The starting design is a 92-residue minibinder against a GNAT family protein from Rhodococcus.

Target sequence: MEPVEVQLRELPFDKSHPDRATVARWWDGLEEREALMGIPWTFDETFRQLKDHADFPSPGQYAWGAYDTDANLAGYLIGQVARGGPKEMSFDYQVNPHRQGKGIGPAILREMLQASDFVQFETFSCRVFPHNTRSVRAIEKSGFVLREGSDRDFICTRRPS

Starting binder sequence: EKFELDGVTFETSTKLEDGRYRYYITATNEDGESLTIEIKLLKDEDKYNEQKREVVKAFAKKFGLDEAEAEFVVKDAFAAIIRAAVFTNLDS

Structure prediction before any mutation:
Amino acid sequence: MEPVEVQLRELPFDKSHPDRATVARWWDGLEEREALMGIPWTFDETFRQLKDHADFPSPGQYAWGAYDTDANLAGYLIGQVARGGPKEMSFDYQVNPHRQGKGIGPAILREMLQASDFVQFETFSCRVFPHNTRSVRAIEKSGFVLREGSDRDFICTRRPS
Amino acid sequence: EKFELDGVTFETSTKLEDGRYRYYITATNEDGESLTIEIKLLKDEDKYNEQKREVVKAFAKKFGLDEAEAEFVVKDAFAAIIRAAVFTNLDS
Repeated sequence: MEPVEVQLRELPFDKSHPDRATVARWWDGLEEREALMGIPWTFDETFRQLKDHADFPSPGQYAWGAYDTDANLAGYLIGQVARGGPKEMSFDYQVNPHRQGKGIGPAILREMLQASDFVQFETFSCRVFPHNTRSVRAIEKSGFVLREGSDRDFICTRRPS
Repeated sequence: EKFELDGVTFETSTKLEDGRYRYYITATNEDGESLTIEIKLLKDEDKYNEQKREVVKAFAKKFGLDEAEAEFVVKDAFAAIIRAAVFTNLDS
């Protein structure tokens, strides 16, 4: 199978971007959102909760859509610059739930690690819970160093090579 | 994440228990006394806001804190919990 390729393009979650509705539909349709993570809110309700605390979107937070070679939205990437300086980006990503298991997650990680928009960051970090074996595998295959955190989560870091 | 008010350190945590993730705020003073409260993300907005008020009151009472100042720190802790829950990678 040929590897999947994606391009990361800014995707602000405000009302003016048409792909915001697509991301919201993915969020609203995720079964694990409520059953496993205990989040009972729609995307719009969640965004309101974050906005009330001035934490999202806030200075140092960014969002990108991951677009395949046909310009279809295949996933998204969210990043936050660490308070200790602009050298580290904490990130999370989500794959289109109808296209899981097709290499899109690794493609997002590959592009984040290579793209010119991300060259100022010396370290990329994320948090992955052990039950999410697909994400653990994708993170490991992308060259991240994983260590066990205090909540029995994995703290995952990588320097771009 | 950690937050401080008047010598009290507030820390959020996430644990997988009984097949689902649960969220906590633990406050600890300089003497090592602590209080841990489970935080639930509730669909009913009135009940969710009531939880916030009760959490503020519980921490303020336990540690002798000004409620208005404790409210600010607890709101920051709630925001940290929401970020941890929302930004957890569920699939790749």

The binder's second helix lies against target I39, W41, L50 and H53, while its C-terminal tail, F87 to S92, reaches target I78, Y93, F129 and S135. On its third strand, Y21 and Y23 hydrogen-bond to the target backbone at L36 and M37, and its loop from L41 to K43 meets target P40, W41 and E45. All structures and effects on binding described here are computed, not measured.

How does the starting design, our first baseline, respond to I25V/D91Q?

Result: The pair is predicted to be tolerated, with no clear gain, so the baseline stays. Binder position 25 has no lasting target contact with either side chain. In the tail, Q91 trades the aspartate's hydrogen bond to target Q100 for contact with Q94 and a backbone hydrogen bond to S135.

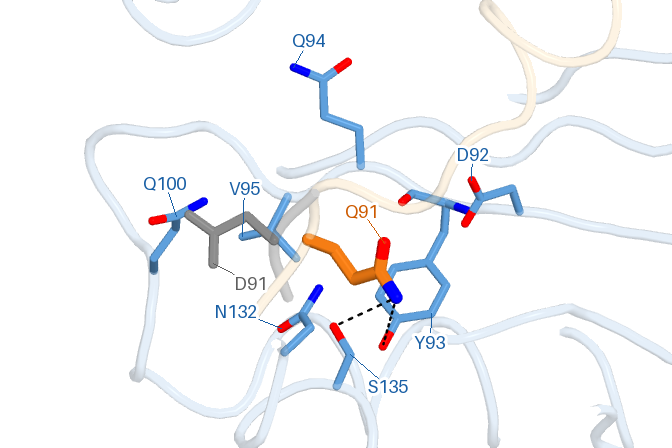
D91Q near target Q94, Q100 and S135, with the old side chain gray, the new one orange and target residues blue. Dashes in these pictures mark polar contacts in a single prediction; the text goes by what most predictions agree on, which may be fewer bonds.

What does R83E do in the second helix?

Result: Computed binding goes up, and this design becomes the baseline. The binder's arginine only grazed target L50 and Q80. The glutamate hydrogen-bonds to target S90 and rests against the target's own R83, which also gains a salt bridge to binder E1. A negative side chain probably suits this positive neighbor better.

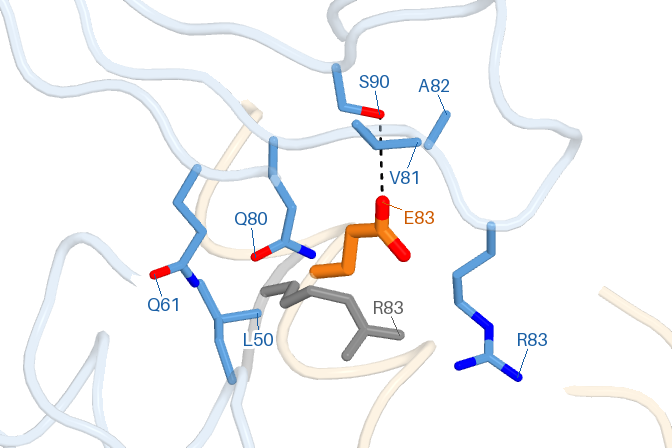
Binder edit R83E beside target Q80, R83 and S90.

What happens with T88P in the tail?

Result: The design ranks lower and is set aside. Threonine touches target M37, R127 and F129, whereas proline keeps only R127, adding a backbone hydrogen bond there. Binder E83 also loses its bond to target S90. Proline's rigid ring may keep the tail from settling as before.

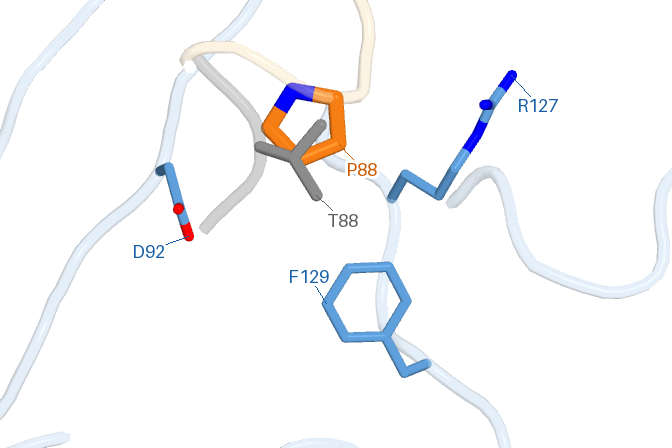
T88P near target D92, R127 and F129, with the old binder overlaid on the new pose.

How does D91Q fare alone?

Result: Predicted binding is essentially unchanged, and D91 stays. The aspartate contacts target Q94 and hydrogen-bonds with V95 and N132, while glutamine merely brushes N132. Those contacts appear to count for little, or are offset by new ones from the second helix.

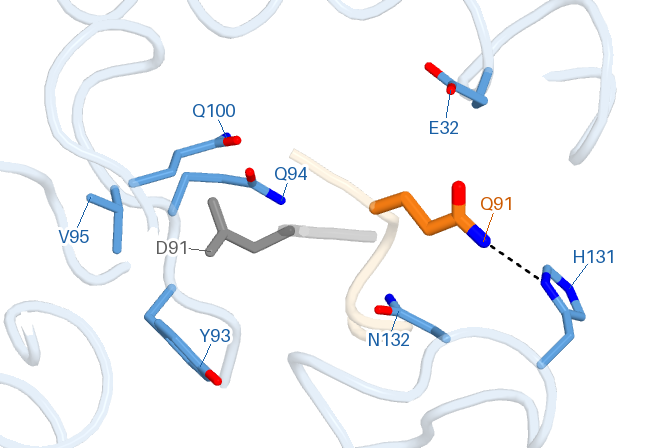
D91Q among target Q94, V95 and N132.

What follows from E83R/N89Q/D91Q?

Result: The calculation disfavors the combination, so it is dropped. Restoring the binder's arginine removes the bond to target S90, and Q89 loses the asparagine's hydrogen bonds to target D92, Y93, R127, N132 and S135. Since D91Q alone was neutral, the other two edits are the likely causes, although the share due to N89Q is unknown.

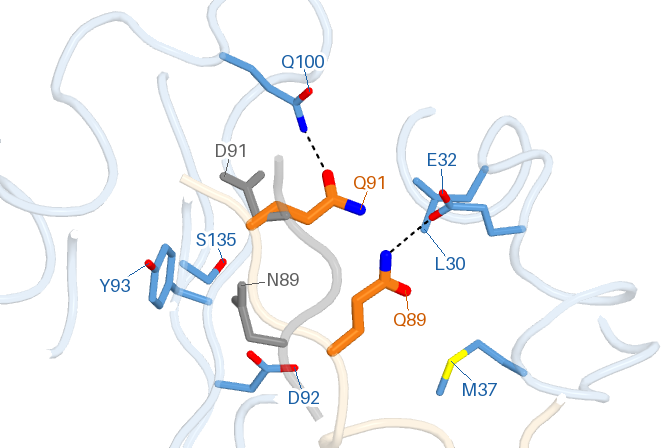
N89Q and D91Q near target D92, Y93, Q100 and S135.

Where does G19Y/F78L/A84S leave the design?

Result: It ranks higher, and all three edits carry forward. Binder S84 makes a backbone hydrogen bond to target R127, which alanine simply leaned on, and binder T14 and T88 gain bonds to the same arginine. Positions 19 and 78 have little or no target contact before or after. The polar network around R127 may explain the gain, but no edit is tested alone.

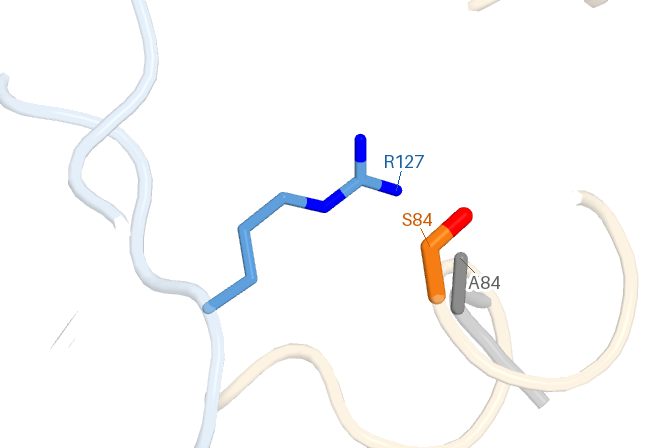
A84S beside target R127.

What is the effect of T14N/A70V?

Result: The pair is predicted to be advantageous and joins the baseline. On the second strand, N14 hydrogen-bonds to target S150 and D153, replacing threonine's bonds to R127 and D151. Nearby, binder L16 gains backbone bonds to target D151 and R152, though binder S84 and T88 lose their bonds to R127. Position 70 stays off the interface, so a closer fit to this target loop is the likelier explanation, without ruling out an effect of V70 on the fold.

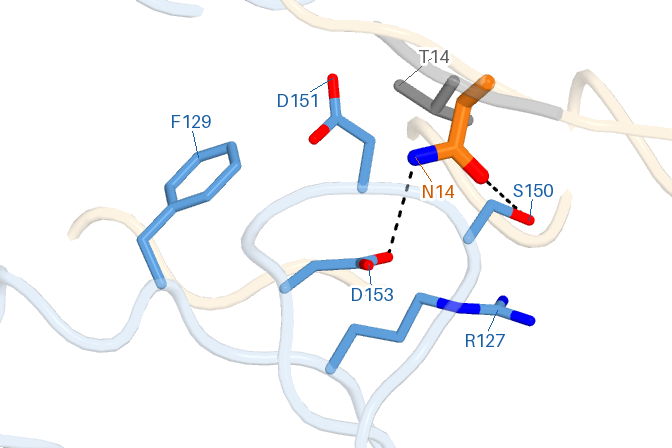
T14N near target R127, S150, D151 and D153.

How does A85R/F87W/L90F compare?

Result: Predicted binding is far weaker, and the edits are discarded. No reliable bound arrangement emerges. In the baseline, A85 touches target I39, F87 nestles among target F47, L50, I78 and F91, and L90 lies against target L30, M37 and F129. Enlarging all three plausibly overcrowds these sites.

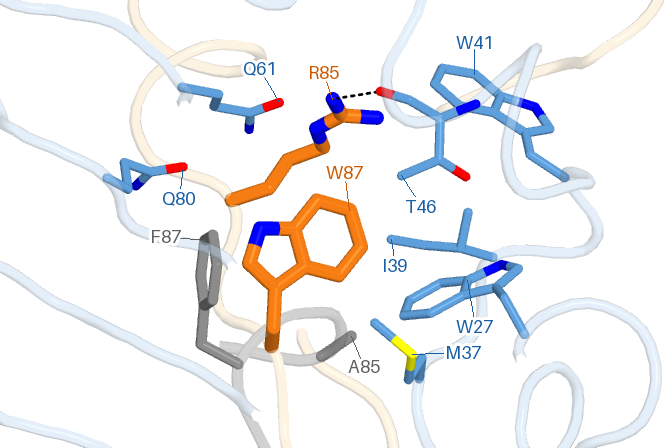
F87W and A85R with target W27, M37, I39 and W41.

What does N14F do on the second strand?

Result: Computed binding goes down, so N14 stays. Phenylalanine touches target S150 but cannot make the amide's hydrogen bonds to S150 and D153. This polar loop seems to favor a hydrogen-bonding partner over a hydrophobic ring.

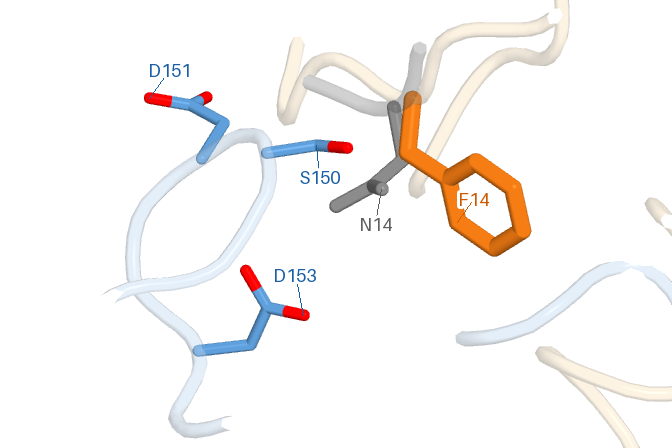
N14F beside target S150, D151 and D153.

What comes of T12S/L41H/K43R?

Result: The design ranks far lower and is dropped, its placement on the target uncertain. In the baseline, T12 hardly reaches the target, but L41 covers target I39, P40 and W41, and K43 forms a salt bridge with target E45. A polar histidine on that hydrophobic patch is a reasonable suspect, though the edits cannot be separated.

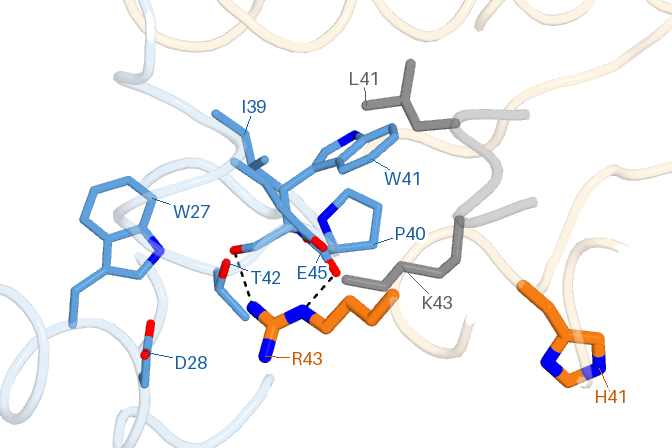
L41H and K43R with target I39, P40, W41 and E45.

How does the calculation treat Y19L/I82Q/L90T?

Result: It strongly disfavors the set, and the baseline stands. There is no trustworthy complex to inspect. Binder Y19 is peripheral in the baseline, whereas I82 sits against target W41, L50 and H53, and L90 against target L30, M37 and F129. Making both of these side chains polar probably sacrifices hydrophobic packing.

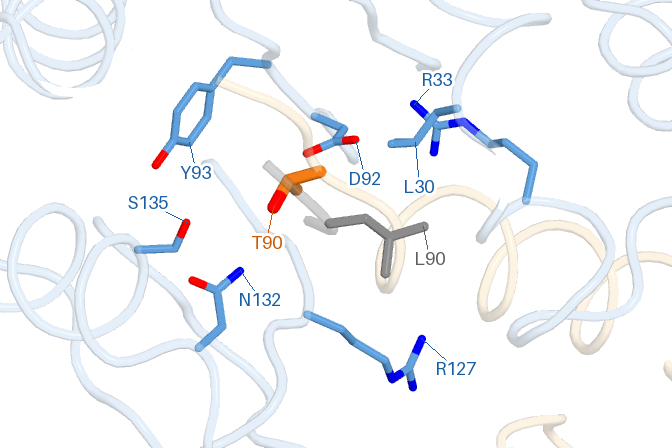
L90T near target L30, R33 and Y93, with the variant overlaid on the earlier design's pose.

What changes with Y19F/L41F/A79R?

Result: Computed binding falls sharply, and none of the edits is kept. Position 19 remains marginal, and F41 retains leucine's contacts while adding target G38. R79 still touches target H53 but brings its positive charge close to target R83. Repulsion would fit the earlier R83E result, although the bulk of F41 could also contribute.

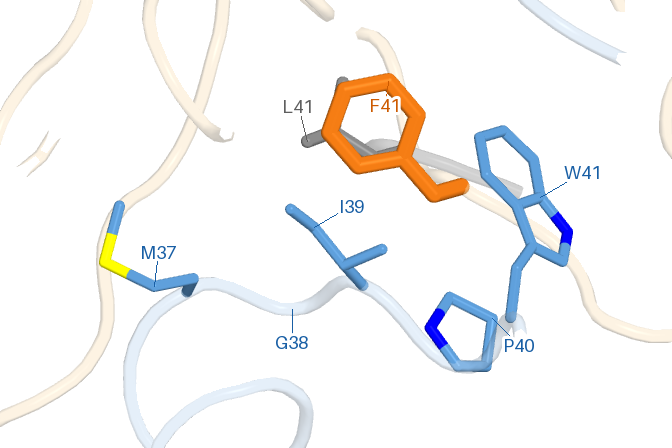
L41F against target G38, I39, P40 and W41.

How does R20A fare on the third strand?

Result: The design ranks about level with the baseline, which keeps R20. Both side chains only skim target A35 and L36, suggesting that the arginine adds little to the interface.

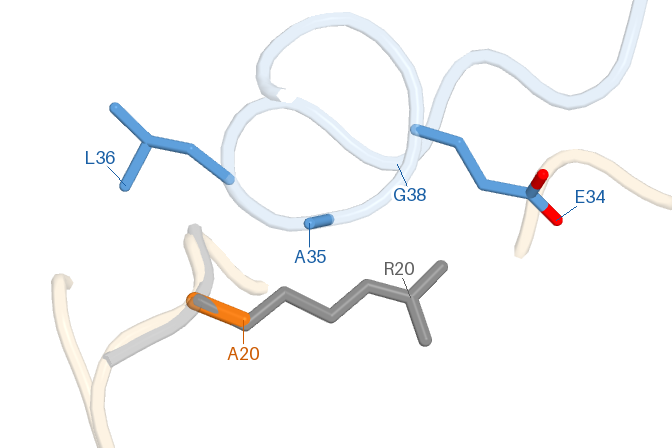
R20A near target E34, A35, L36 and G38.

What does the loop edit L42V do?

Result: It is predicted to be damaging and is not adopted. The backbone hydrogen bond to target W41 survives, so this position's own contacts do not explain the drop. Binder Y48 loses contact with W41 and binder K52 its bond to target H53, hinting that the beta-branched valine shifts the first helix.

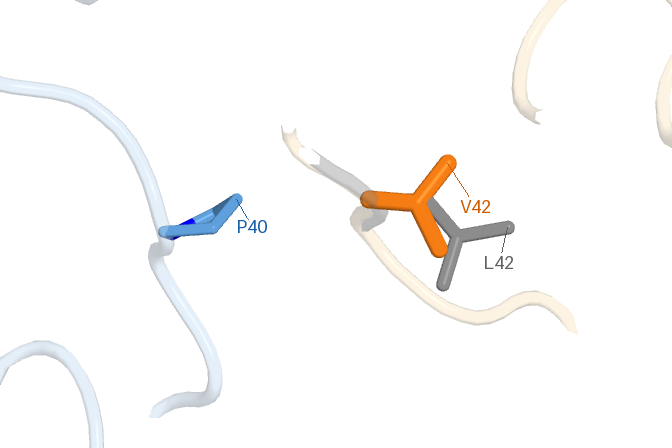
L42V beside target P40.

Where does Y21H rank?

Result: It ranks lower, and Y21 remains. Histidine preserves the backbone pairing with target L36 and contact with M37 and F129, but loses tyrosine's hydrogen bond to the backbone of target D151. Binder N14 and L16 also lose bonds to that loop. Tyrosine's longer reach may help hold the region together.

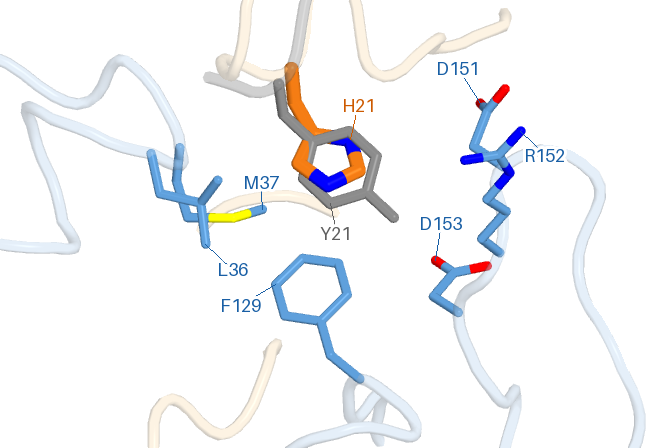
Y21H among target L36, M37, F129 and D151.

What is the outcome of S13I/Y23F/F72M?

Result: Predicted binding is weaker, so the baseline holds. Lacking the hydroxyl, F23 loses the hydrogen bond to the backbone of target M37 and scarcely meets that residue. Positions 13 and 72 have little or no target contact either way. The missing hydroxyl is the most direct explanation, though the other edits could disturb the fold.

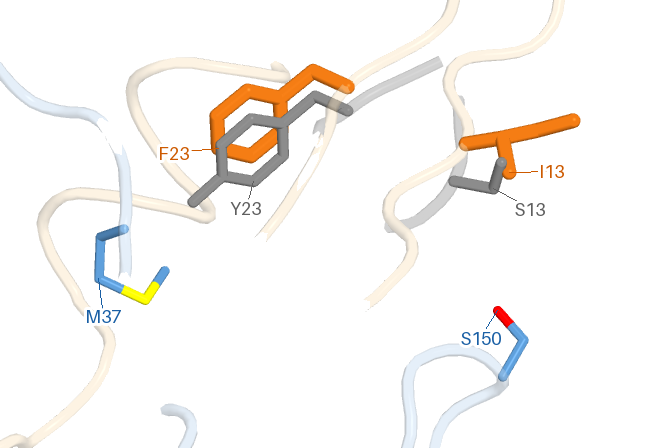
Y23F and S13I with target M37 and S150.

How does the design respond to Y21F/A79Q?

Result: The pair is disfavored by the calculation and left behind. F21 keeps the backbone pairing and much of the ring's packing but, like histidine, lacks the bond to target D151. Q79 contacts target R83 where alanine touched H53. Both replacements at position 21 point to a role for the hydroxyl, although A79Q may share responsibility here.

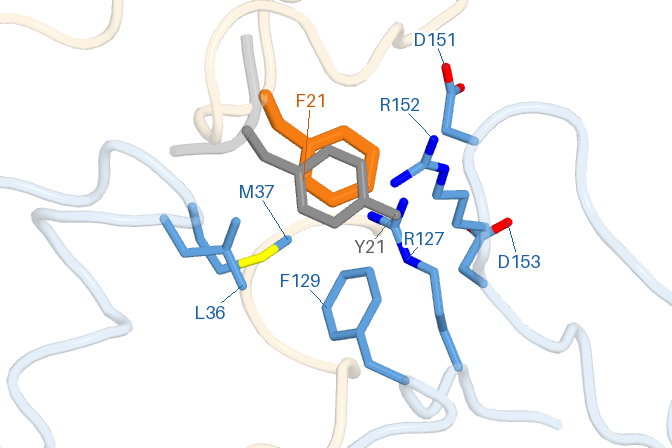
Y21F among target L36, M37, F129 and D151.

What happens with Y23W/L42R/F87L?

Result: Computed binding drops steeply, and the baseline is retained. W23 and R42 keep the hydrogen bonds to target M37 and W41, respectively. L87 reaches only target I78 and F91, losing the rest of phenylalanine's pocket and its backbone pairing with target R127. An underfilled pocket is a plausible cause, but the other edits may add to it.

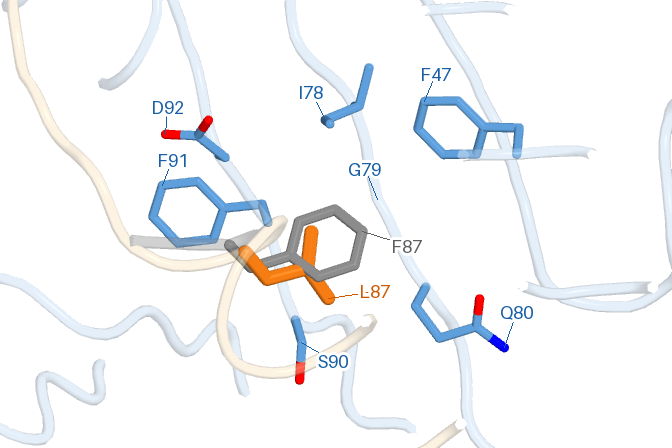
F87L among target F47, I78, Q80, S90 and F91.

The best design overall carries T14N/G19Y/A70V/F78L/R83E/A84S. It ranks far above the start, and its interface is predicted with confidence.

Final binder sequence: EKFELDGVTFETSNKLEDYRYRYYITATNEDGESLTIEIKLLKDEDKYNEQKREVVKAFAKKFGLDEAEVEFVVKDALAAIIESAVFTNLDS

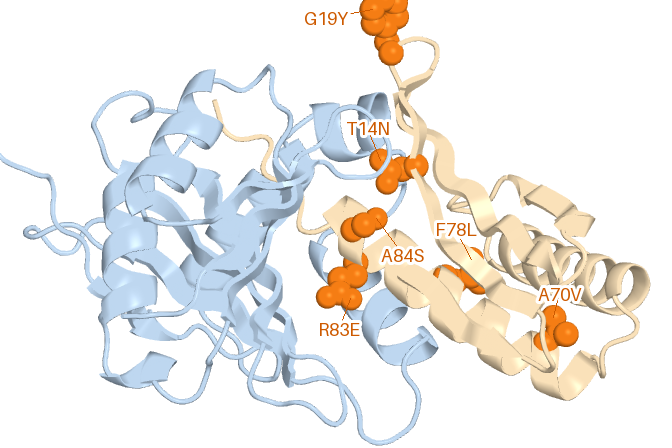
The final complex, with the target pale blue, the binder pale orange and side chains that differ from the start as orange spheres.

Against this target, the predictions favor a closely fitted binder tail: phenylalanine at 87 in the pocket around target F47, I78 and F91, asparagine at 89 for hydrogen bonding, and leucine at 90 against target M37 and F129. Aliphatic side chains at binder 41 and 82 cover the patch around target W41, with a small alanine at 85 against I39. These preferences rest on contacts and combined edits. Single edits give firmer support to glutamate at binder 83 near the target's R83, asparagine at 14 and tyrosine at 21 facing the target loop from S150 to D153, threonine at 88 and leucine at 42. Binder 23 appears to suit a hydrogen-bond donor, while 20 and 91 tolerate the changes tried.

The calculations argue against proline at binder 88 and, more tentatively, against positive charge near target R83, stripping the hydroxyls from binder Y21 and Y23, and resizing the hydrophobic anchors or making them polar.